# Designing a minibinder for a LysR family regulator

The target was a LysR family transcriptional regulator from Gammaproteobacteria, possibly a single domain of it.

Target sequence: MDLVIIGEQSLHNEYDFQFYWLYREPLLLAMPSSHPGSLKEKVSLTDVSDLPLFWFSRNANPVFYDKCENYFQQLPFLLKRCKEPDDSLVMLSSISRGKGIALMPRSMCIFNQKGLCYRELDEVAAQSLNIDVYAAIRKHETKEIVINGLNSLLNRKGV

Starting minibinder: ELPIFFFPTPSKGFVIVVVLSDDDTGRARLSIFDFNGRLIRELDNLTDEEVARVLRELVRRLRQ

Backbone model:
């Protein structure tokens, strides 16, 4: 593994890798297209408060979990949560049948199926519910092709 | 167009592994894997300029 593009993680500095910020990825709301909240272009979690959020255990990504939790604690309602199915396509199928919602990086909102839609979050939620994306290479990487590849991702001219 | 497969799980985010290697002629191979280790795309016989172009295009598509 020479070069990786990865979302923010709890163990960012515990590996023999150096991380370089690329861009911030918004989270979209995966929701039933039959839900009245889908009529809005930008949806708040309050608009879908009747549906549980498919969510993960803290141990999977503690830093990202805690960032999201800080926002969830500010909601004016009790956010219901249920365990994510092991298979993401099963989760999306459940959402399409009105069983819940999910928060997903925009770049991962690529599956089209009947009954499923993706919506932007309102601006307040979007400021908190996002994921930073990094490029990573070995701290002592000497291969010129890897270093040049990284520089291309960072949009650095001629370095 | 570069095909990109992402598996939508909030806990995993997304991971794209790019493997860069060069051969005896100084030409590169670029392999792109999803976070499950599935090969999405492999490009052979690339110059350094072509590698740079592919990587810039990859990030551009991710940002849209």
């Amino acid at each position: 593994m020479d070069l990786v593009i990865i979302g923010e993680q709890s163990l960012h500095n515990e590996y023999d890798f150096q991380f370089y910020w690329l861009y911030r990825e918004p989270l979209l709301l995966a929701m039933p297209s039959s839900h009245p909240g889908s009529l809005k272009e930008k949806v708040s979690l309050t608009d879908v408060s009747d549906l549980p959020l498919f969510w993960f255990s803290r141990n999977a990504n503690p830093v990202f979990y805690d960032k999201c939790e800080n926002y969830f604690q500010q909601l004016p309602f009790l956010l219901k949560r249920c365990k994510e199915p092991d298979d993401s396509l099963v989760m999306l199928s459940s959402i399409s049948r009105g069983k819940g919602i999910a928060l997903m990086p925009r770049s991962m909102c690529i599956f089209n199926q009947k009954g499923l839609c993706y919506r932007e979050l309102d601006e307040v939620a979007a400021q908190s519910l996002n994921i930073d994306v990094y490029a990573a290479i070995r701290k002592h990487e000497t291969k010129e092709i890897v270093i040049n590849g990284l520089n291309s991702l960072l949009n650095r001219k001629g370095v | 167009e570069l095909p990109i497969f992402f598996f939508p799980t909030p806990s995993k985010g997304f991971v794209i592994v790019v493997v860069l290697s060069d051969d005896d002629t100084g030409r590169a191979r670029l392999s792109i894997f999803d976070f499950n280790g599935r090969l999405i795309r492999e490009l052979d016989n690339l110059t350094d300029e072509e590698v740079a172009r592919v990587l810039r295009e990859l990030v551009r598509r991710l940002r849209q």

Nothing was tested at the bench, so every structure and every change in binding described here is a prediction.

## The paired strands and the loop before them

The first trial, p.Val17Phe + p.Val18Ile + p.Val19Asp, made predicted binding much stronger and became the baseline, the design to beat. All three positions lay in the binder's first strand, which paired with a target strand. Phe17 kept valine's contact with target Met1 and also reached Val4. Ile18 extended the backbone pairing from target Leu3 to Asp2. Asp19 hydrogen-bonded to the backbone of Met1, despite sitting near the like-charged Asp2. Better anchoring of the strand's end probably helped, though no single substitution could take the credit.

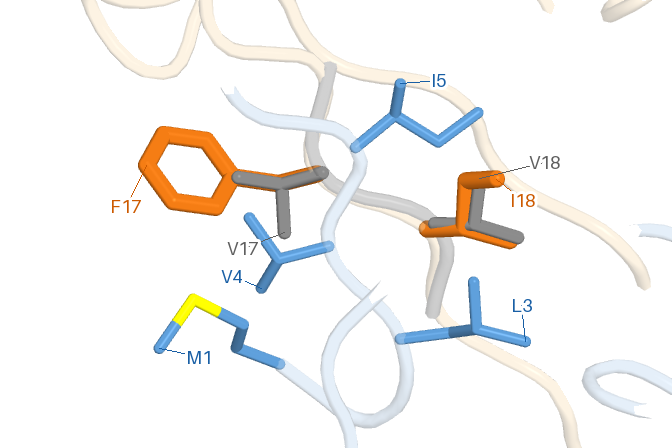
Substitutions p.Val18Ile and p.Val17Phe beside target Met1, Leu3, Val4 and Ile5, with old side chains gray, new ones orange and target residues blue. The close-ups each come from a single predicted structure, whose polar contacts are dashed; the text counts only contacts that most of the models share.

With p.Phe7Asp + p.Ser11Ile + p.Lys12Asn, predicted binding was essentially unchanged, and the baseline stayed. The binder shifted, and its loop residue 11 traded target Phe56 for Glu84, Ser88 and Met91. Positions 7 and 12 contributed little contact before or after.

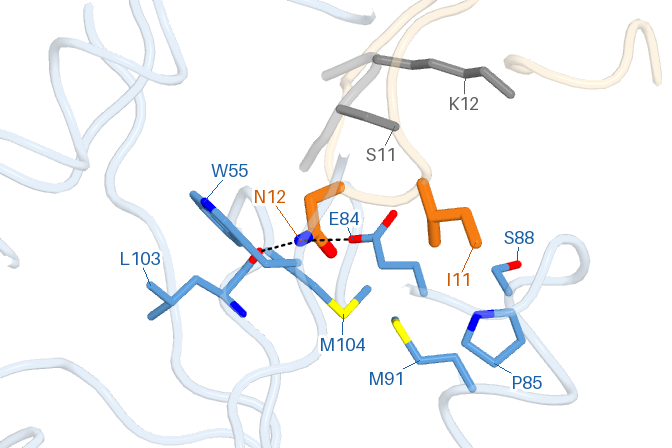
Substitutions p.Ser11Ile and p.Lys12Asn near target Glu84, Ser88 and Met91, with the old binder laid onto the new pose.

The combination p.Phe14Met + p.Phe17Leu + p.Leu55Ile came out far behind in the prediction. Binder Phe14 had rested against target Met108 and Val133, Phe17 against Met1 and Val4, and the helix residue Leu55 against Gly149, Ser152 and Leu153. The variant could not be placed reliably on the target, leaving no new contacts to interpret. Reshaping these hydrophobic side chains all at once may have spoiled the fit.

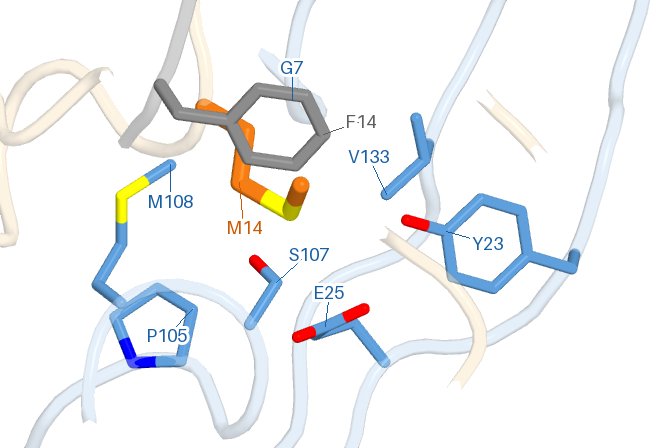
Substitution p.Phe14Met, shown with target Gly7, Met108 and Val133.

## Around target Ile145

On its own, p.Asp48Glu made no real difference to predicted binding and was not kept. Aspartate at this binder helix position had no lasting target contact, while the longer glutamate touched and hydrogen-bonded to target Asn148. An exposed hydrogen bond often gains little, because it replaces bonds to water.

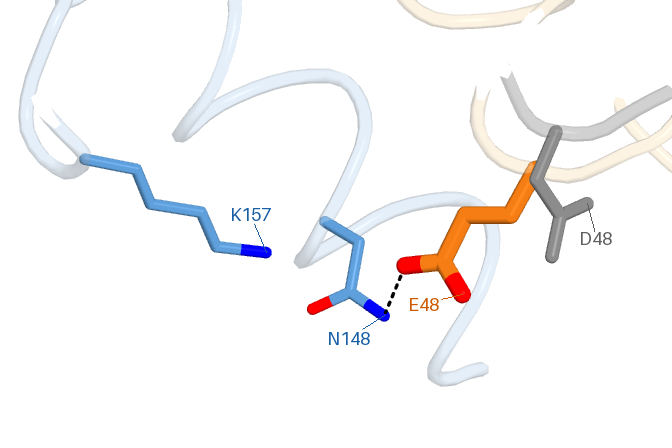
Substitution p.Asp48Glu near target Asn148 and Lys157.

Predicted binding was weaker with p.Pro8Thr + p.Leu20Arg + p.Ala28Val. Binder Leu20 had packed against target Leu3 and Ile145, with backbone hydrogen bonds to Asp2 and Lys143. Arginine merely grazed Ile145, plausibly because a charged side chain suited this greasy patch poorly. In the loop, Thr8 lost proline's contact with target Met108. Val28, in the binder's second strand, did reach Ile145, but the pose moved and the strand pairing slipped out of register.

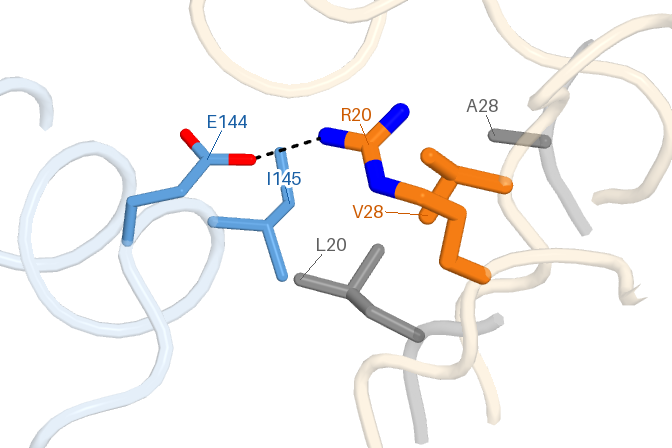
Substitutions p.Leu20Arg and p.Ala28Val near target Glu144 and Ile145, with the old binder superimposed on the new pose.

The trial of p.Phe17Tyr + p.Leu20Tyr + p.Leu55Met gave much weaker predicted binding. Binder Tyr17 lost target Val4, Met55 lost Ser152, and Tyr20 held Ile145 but gave up Leu3 and the backbone bonds. The binder shifted, and its Phe14 no longer paired with target Gly7. The tyrosines' hydroxyl groups, or the extra bulk at position 20, may have been hard to accommodate.

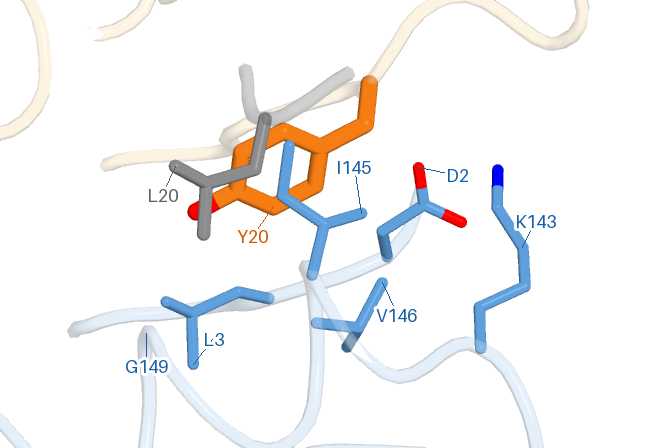
Substitution p.Leu20Tyr among target Asp2, Leu3, Lys143 and Ile145.

## The binder's helix, loop and second strand

Next, p.Asp19Gly + p.Ala52Gly + p.Leu58Pro finished far behind the baseline in the prediction. Binder Gly19 lost the hydrogen bond to target Met1, while position 52 still only brushed Ser152. Pro58 gave up leucine's packing against target Ile5, and binder Val59 and Leu62 also lost contacts. Glycine and proline both tend to destabilize helices, which could explain why the damage spread.

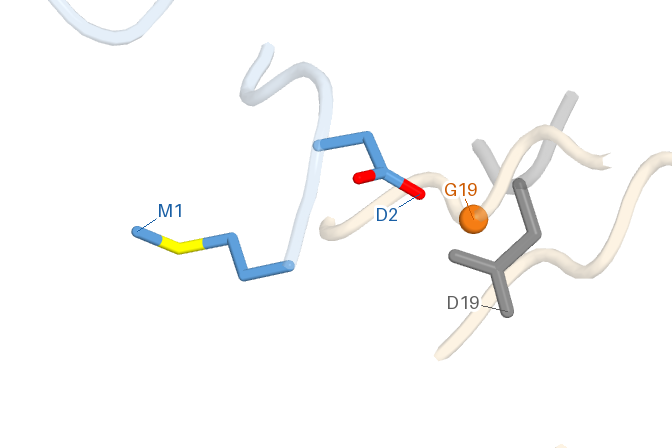
Substitution p.Asp19Gly beside target Met1 and Asp2.

A single substitution in the binder's loop, p.Ser11His, strengthened predicted binding and was carried forward. Serine had touched target Phe56. Histidine kept that contact, reached Ala60 and hydrogen-bonded to Glu84, while binder Pro10 settled against target Pro105. A ring able both to pack and to donate a hydrogen bond seemed well matched to this mixed surface.

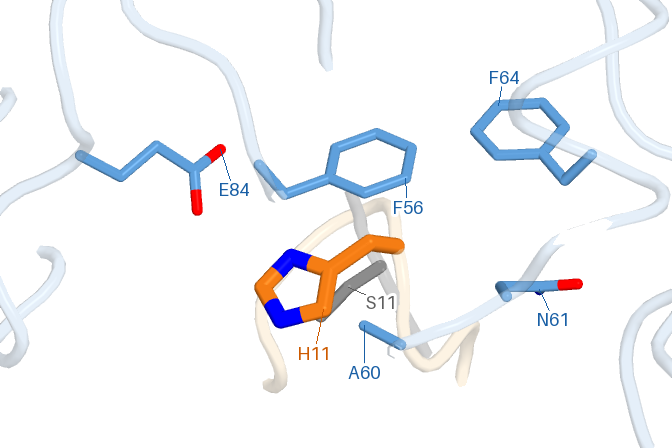
Substitution p.Ser11His among target Phe56, Ala60, Asn61 and Glu84.

The prediction for p.Ser31Arg was level with the baseline, which stood. Neither side chain at this position in the binder's second strand held a contact with the target. Elsewhere, binder Asp22 lost target Ile145 and Arg56 lost a hydrogen bond to target Asn155, with no evident cost.

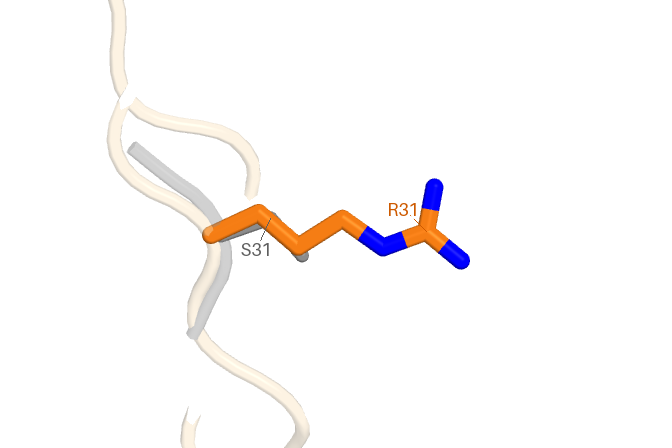
Substitution p.Ser31Arg, with no target residue close enough to be drawn.

## Where the strand meets the target helix

Predicted binding became much weaker with p.Phe7Lys + p.Phe17Leu + p.Leu20Phe. Binder Lys7 lost phenylalanine's packing on target Met108, whereas Leu17 still touched Met1 and Val4. Phe20 added contacts with target Asp2 and Val146 but dropped the backbone bond to Lys143, and binder His11 lost target Ala60. Crowding at position 20 was one possible cause, though the loop's losses could also have mattered.

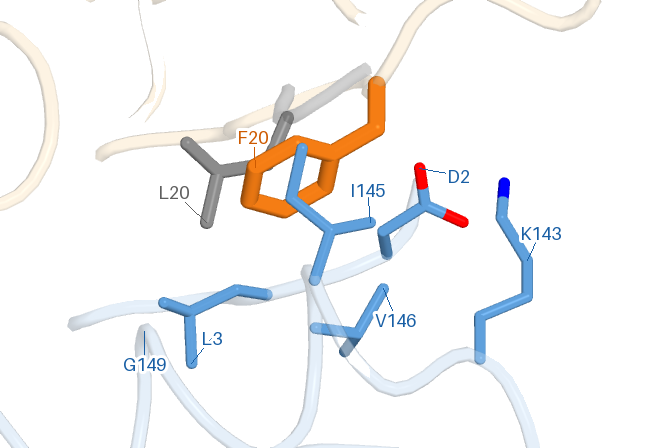
Substitution p.Leu20Phe near target Asp2, Lys143, Ile145 and Val146.

The set p.Ile18Val + p.Leu20Ile + p.Asp22Gln came out ahead in the prediction and became the baseline. Binder Val18, the starting residue, kept all of isoleucine's contacts, and Gln22 touched target Ile145 as aspartate had. Ile20 added target Val146 while preserving the backbone bonds to Asp2 and Lys143. Binder Asp48 and Val51 also closed onto Ile145, although Leu55 and Leu62 shed some contacts. Isoleucine's compact, strand-favoring shape may have helped, but it was not tested alone.

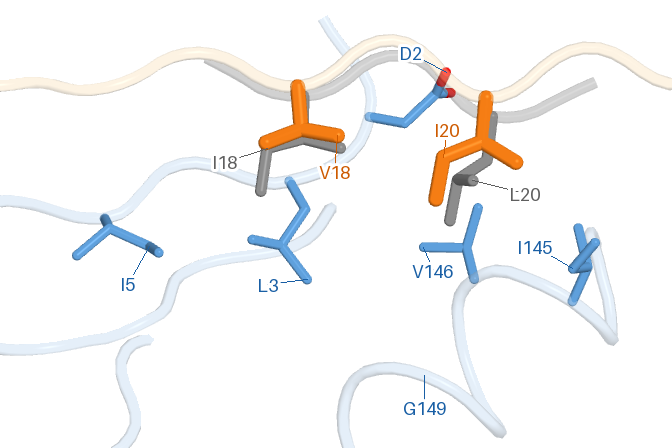
Substitutions p.Leu20Ile and p.Ile18Val beside target Leu3, Ile145 and Val146.

## Packing around target Ile5

Shortening a binder helix residue with p.Leu62Val weakened predicted binding. Leucine had reached target Ile5, whereas valine only skimmed Tyr23, Glu25 and Ser107. Binder Val59 picked up a contact with Ile5, which was not enough to compensate. The position appeared to need leucine's reach, and perhaps its greater preference for helices.

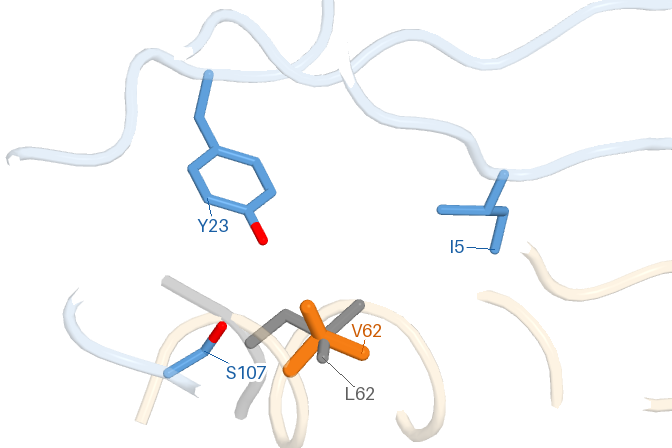
Substitution p.Leu62Val near target Ile5, Tyr23 and Ser107.

Predicted binding held steady with p.Val15Ala + p.Ile16Val + p.Asp48Glu, and the baseline was retained. Binder Ala15 still touched target Ile6, Val16 still paired with the backbone of Ile5, and Glu48 lay against Ile145 as before. This stretch of strand seemed to tolerate smaller side chains, likely because its hydrogen bonds came from the backbone.

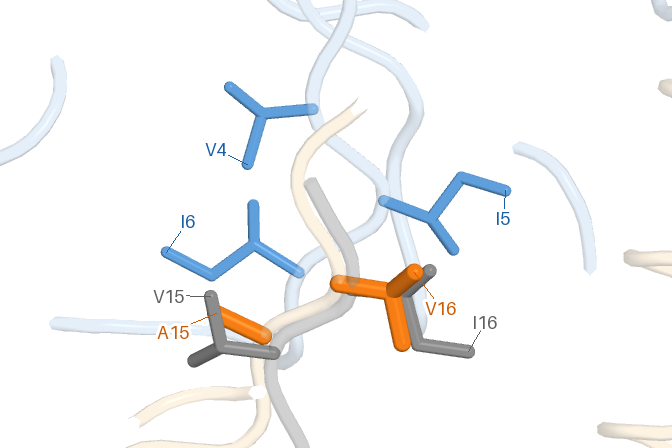
Substitutions p.Ile16Val and p.Val15Ala opposite target Val4, Ile5 and Ile6.

The variant p.Phe14Ile + p.Asp19Lys + p.Leu62Val fell behind in the prediction. Binder Phe14 had packed against target Ile5, Ser107 and Val133 and paired with Gly7, but isoleucine made only glancing contacts. Lys19 lost the bond to target Met1 and formed no salt bridge with Asp2. Val62 again fell short of Ile5, and since it had been unfavorable alone, the cost of the other substitutions was unclear.

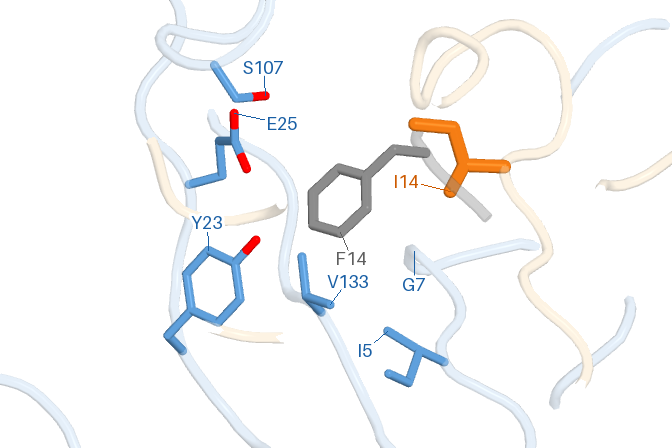
Substitution p.Phe14Ile among target Ile5, Gly7, Ser107 and Val133.

## The rim of the interface

In the binder's loop, p.Phe5Arg + p.Thr9Val + p.Pro10Ala left predicted binding about where it was, and the set was not adopted. Positions 5 and 9 made marginal contact at most, before and after. Ala10 lost proline's packing on target Met108, suggesting that this particular contact was dispensable.

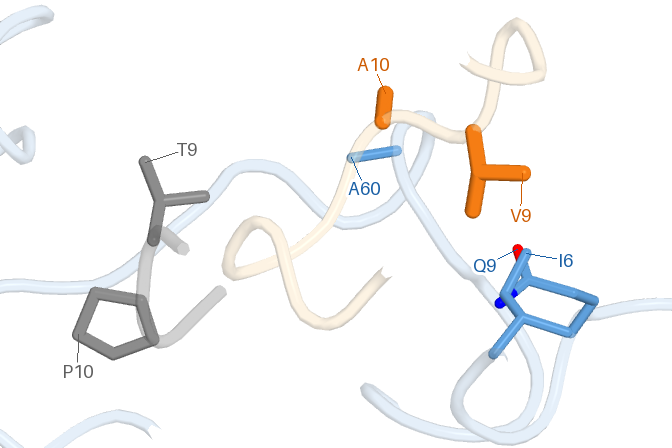
Substitutions p.Pro10Ala and p.Thr9Val near target Ile6, Gln9 and Ala60, with the old binder overlaid on the new pose.

The trial of p.Phe6Tyr + p.Asp19Asn + p.Ala52Glu also ended level in the prediction. Binder residue 6 went from brushing target Ile110 to brushing Met108, and Glu52 gained packing on Asn148 and Ser152. Asn19 kept the hydrogen bond to target Met1 while removing the like charge beside Asp2, so that repulsion had probably cost little.

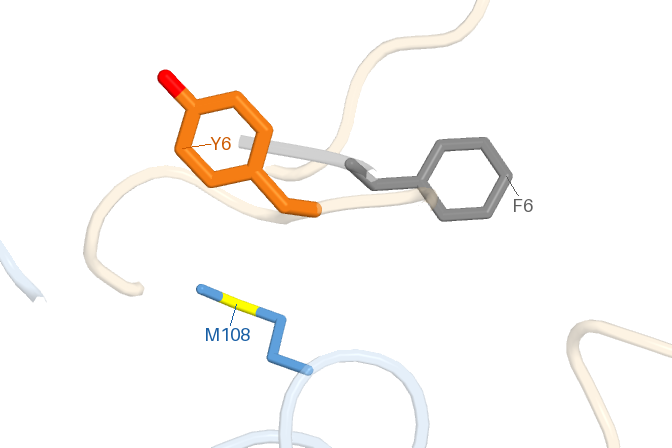
Substitution p.Phe6Tyr next to target Met108.

## What this target wants from a binder

The best design was the baseline established by p.Ile18Val + p.Leu20Ile + p.Asp22Gln. It differed from the start by p.Ser11His + p.Val17Phe + p.Val19Asp + p.Leu20Ile + p.Asp22Gln, and its predicted binding was much stronger, with a confidently modelled interface.

Final minibinder: ELPIFFFPTPHKGFVIFVDISQDDTGRARLSIFDFNGRLIRELDNLTDEEVARVLRELVRRLRQ

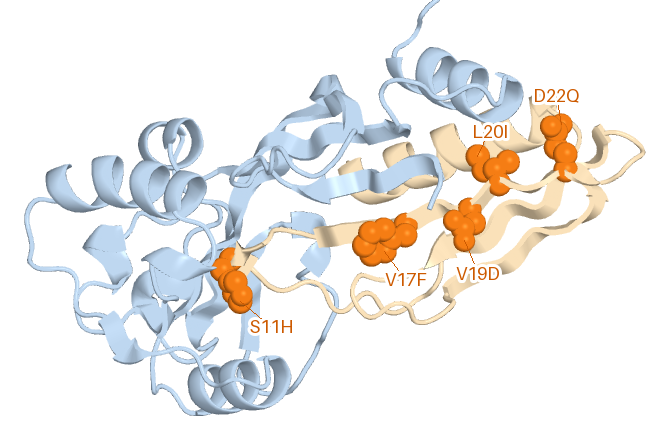
The final complex, with the target pale blue, the binder pale orange and side chains that differ from the start shown as orange spheres.

The predictions favored a binder strand, residues 14 to 20, paired in register with the target's Asp2 to Gly7 segment. Along it, they preferred phenylalanine at 14, against target Ile5 and Val133, and at 17, against Met1 and Val4. Position 19 suited aspartate or asparagine bonding to the Met1 backbone, and position 20 suited isoleucine or leucine against Ile145. These preferences came from combined substitutions and so remained tentative.

The clearest evidence was for binder His11, facing target Phe56 and Ala60, and for Leu62, reaching target Ile5. The best design also kept an intact helix, with binder Leu55, Leu58 and Val59 covering target Gly149, Leu153, Ile5 and Tyr23.

The predictions disfavored valine at binder position 62, along with combinations that put arginine or an aromatic ring at 20, replaced Phe14 or Phe17, or brought glycine and proline into the helix. Extra polar contacts at the rim, from binder positions 48 and 52, brought no clear predicted gain.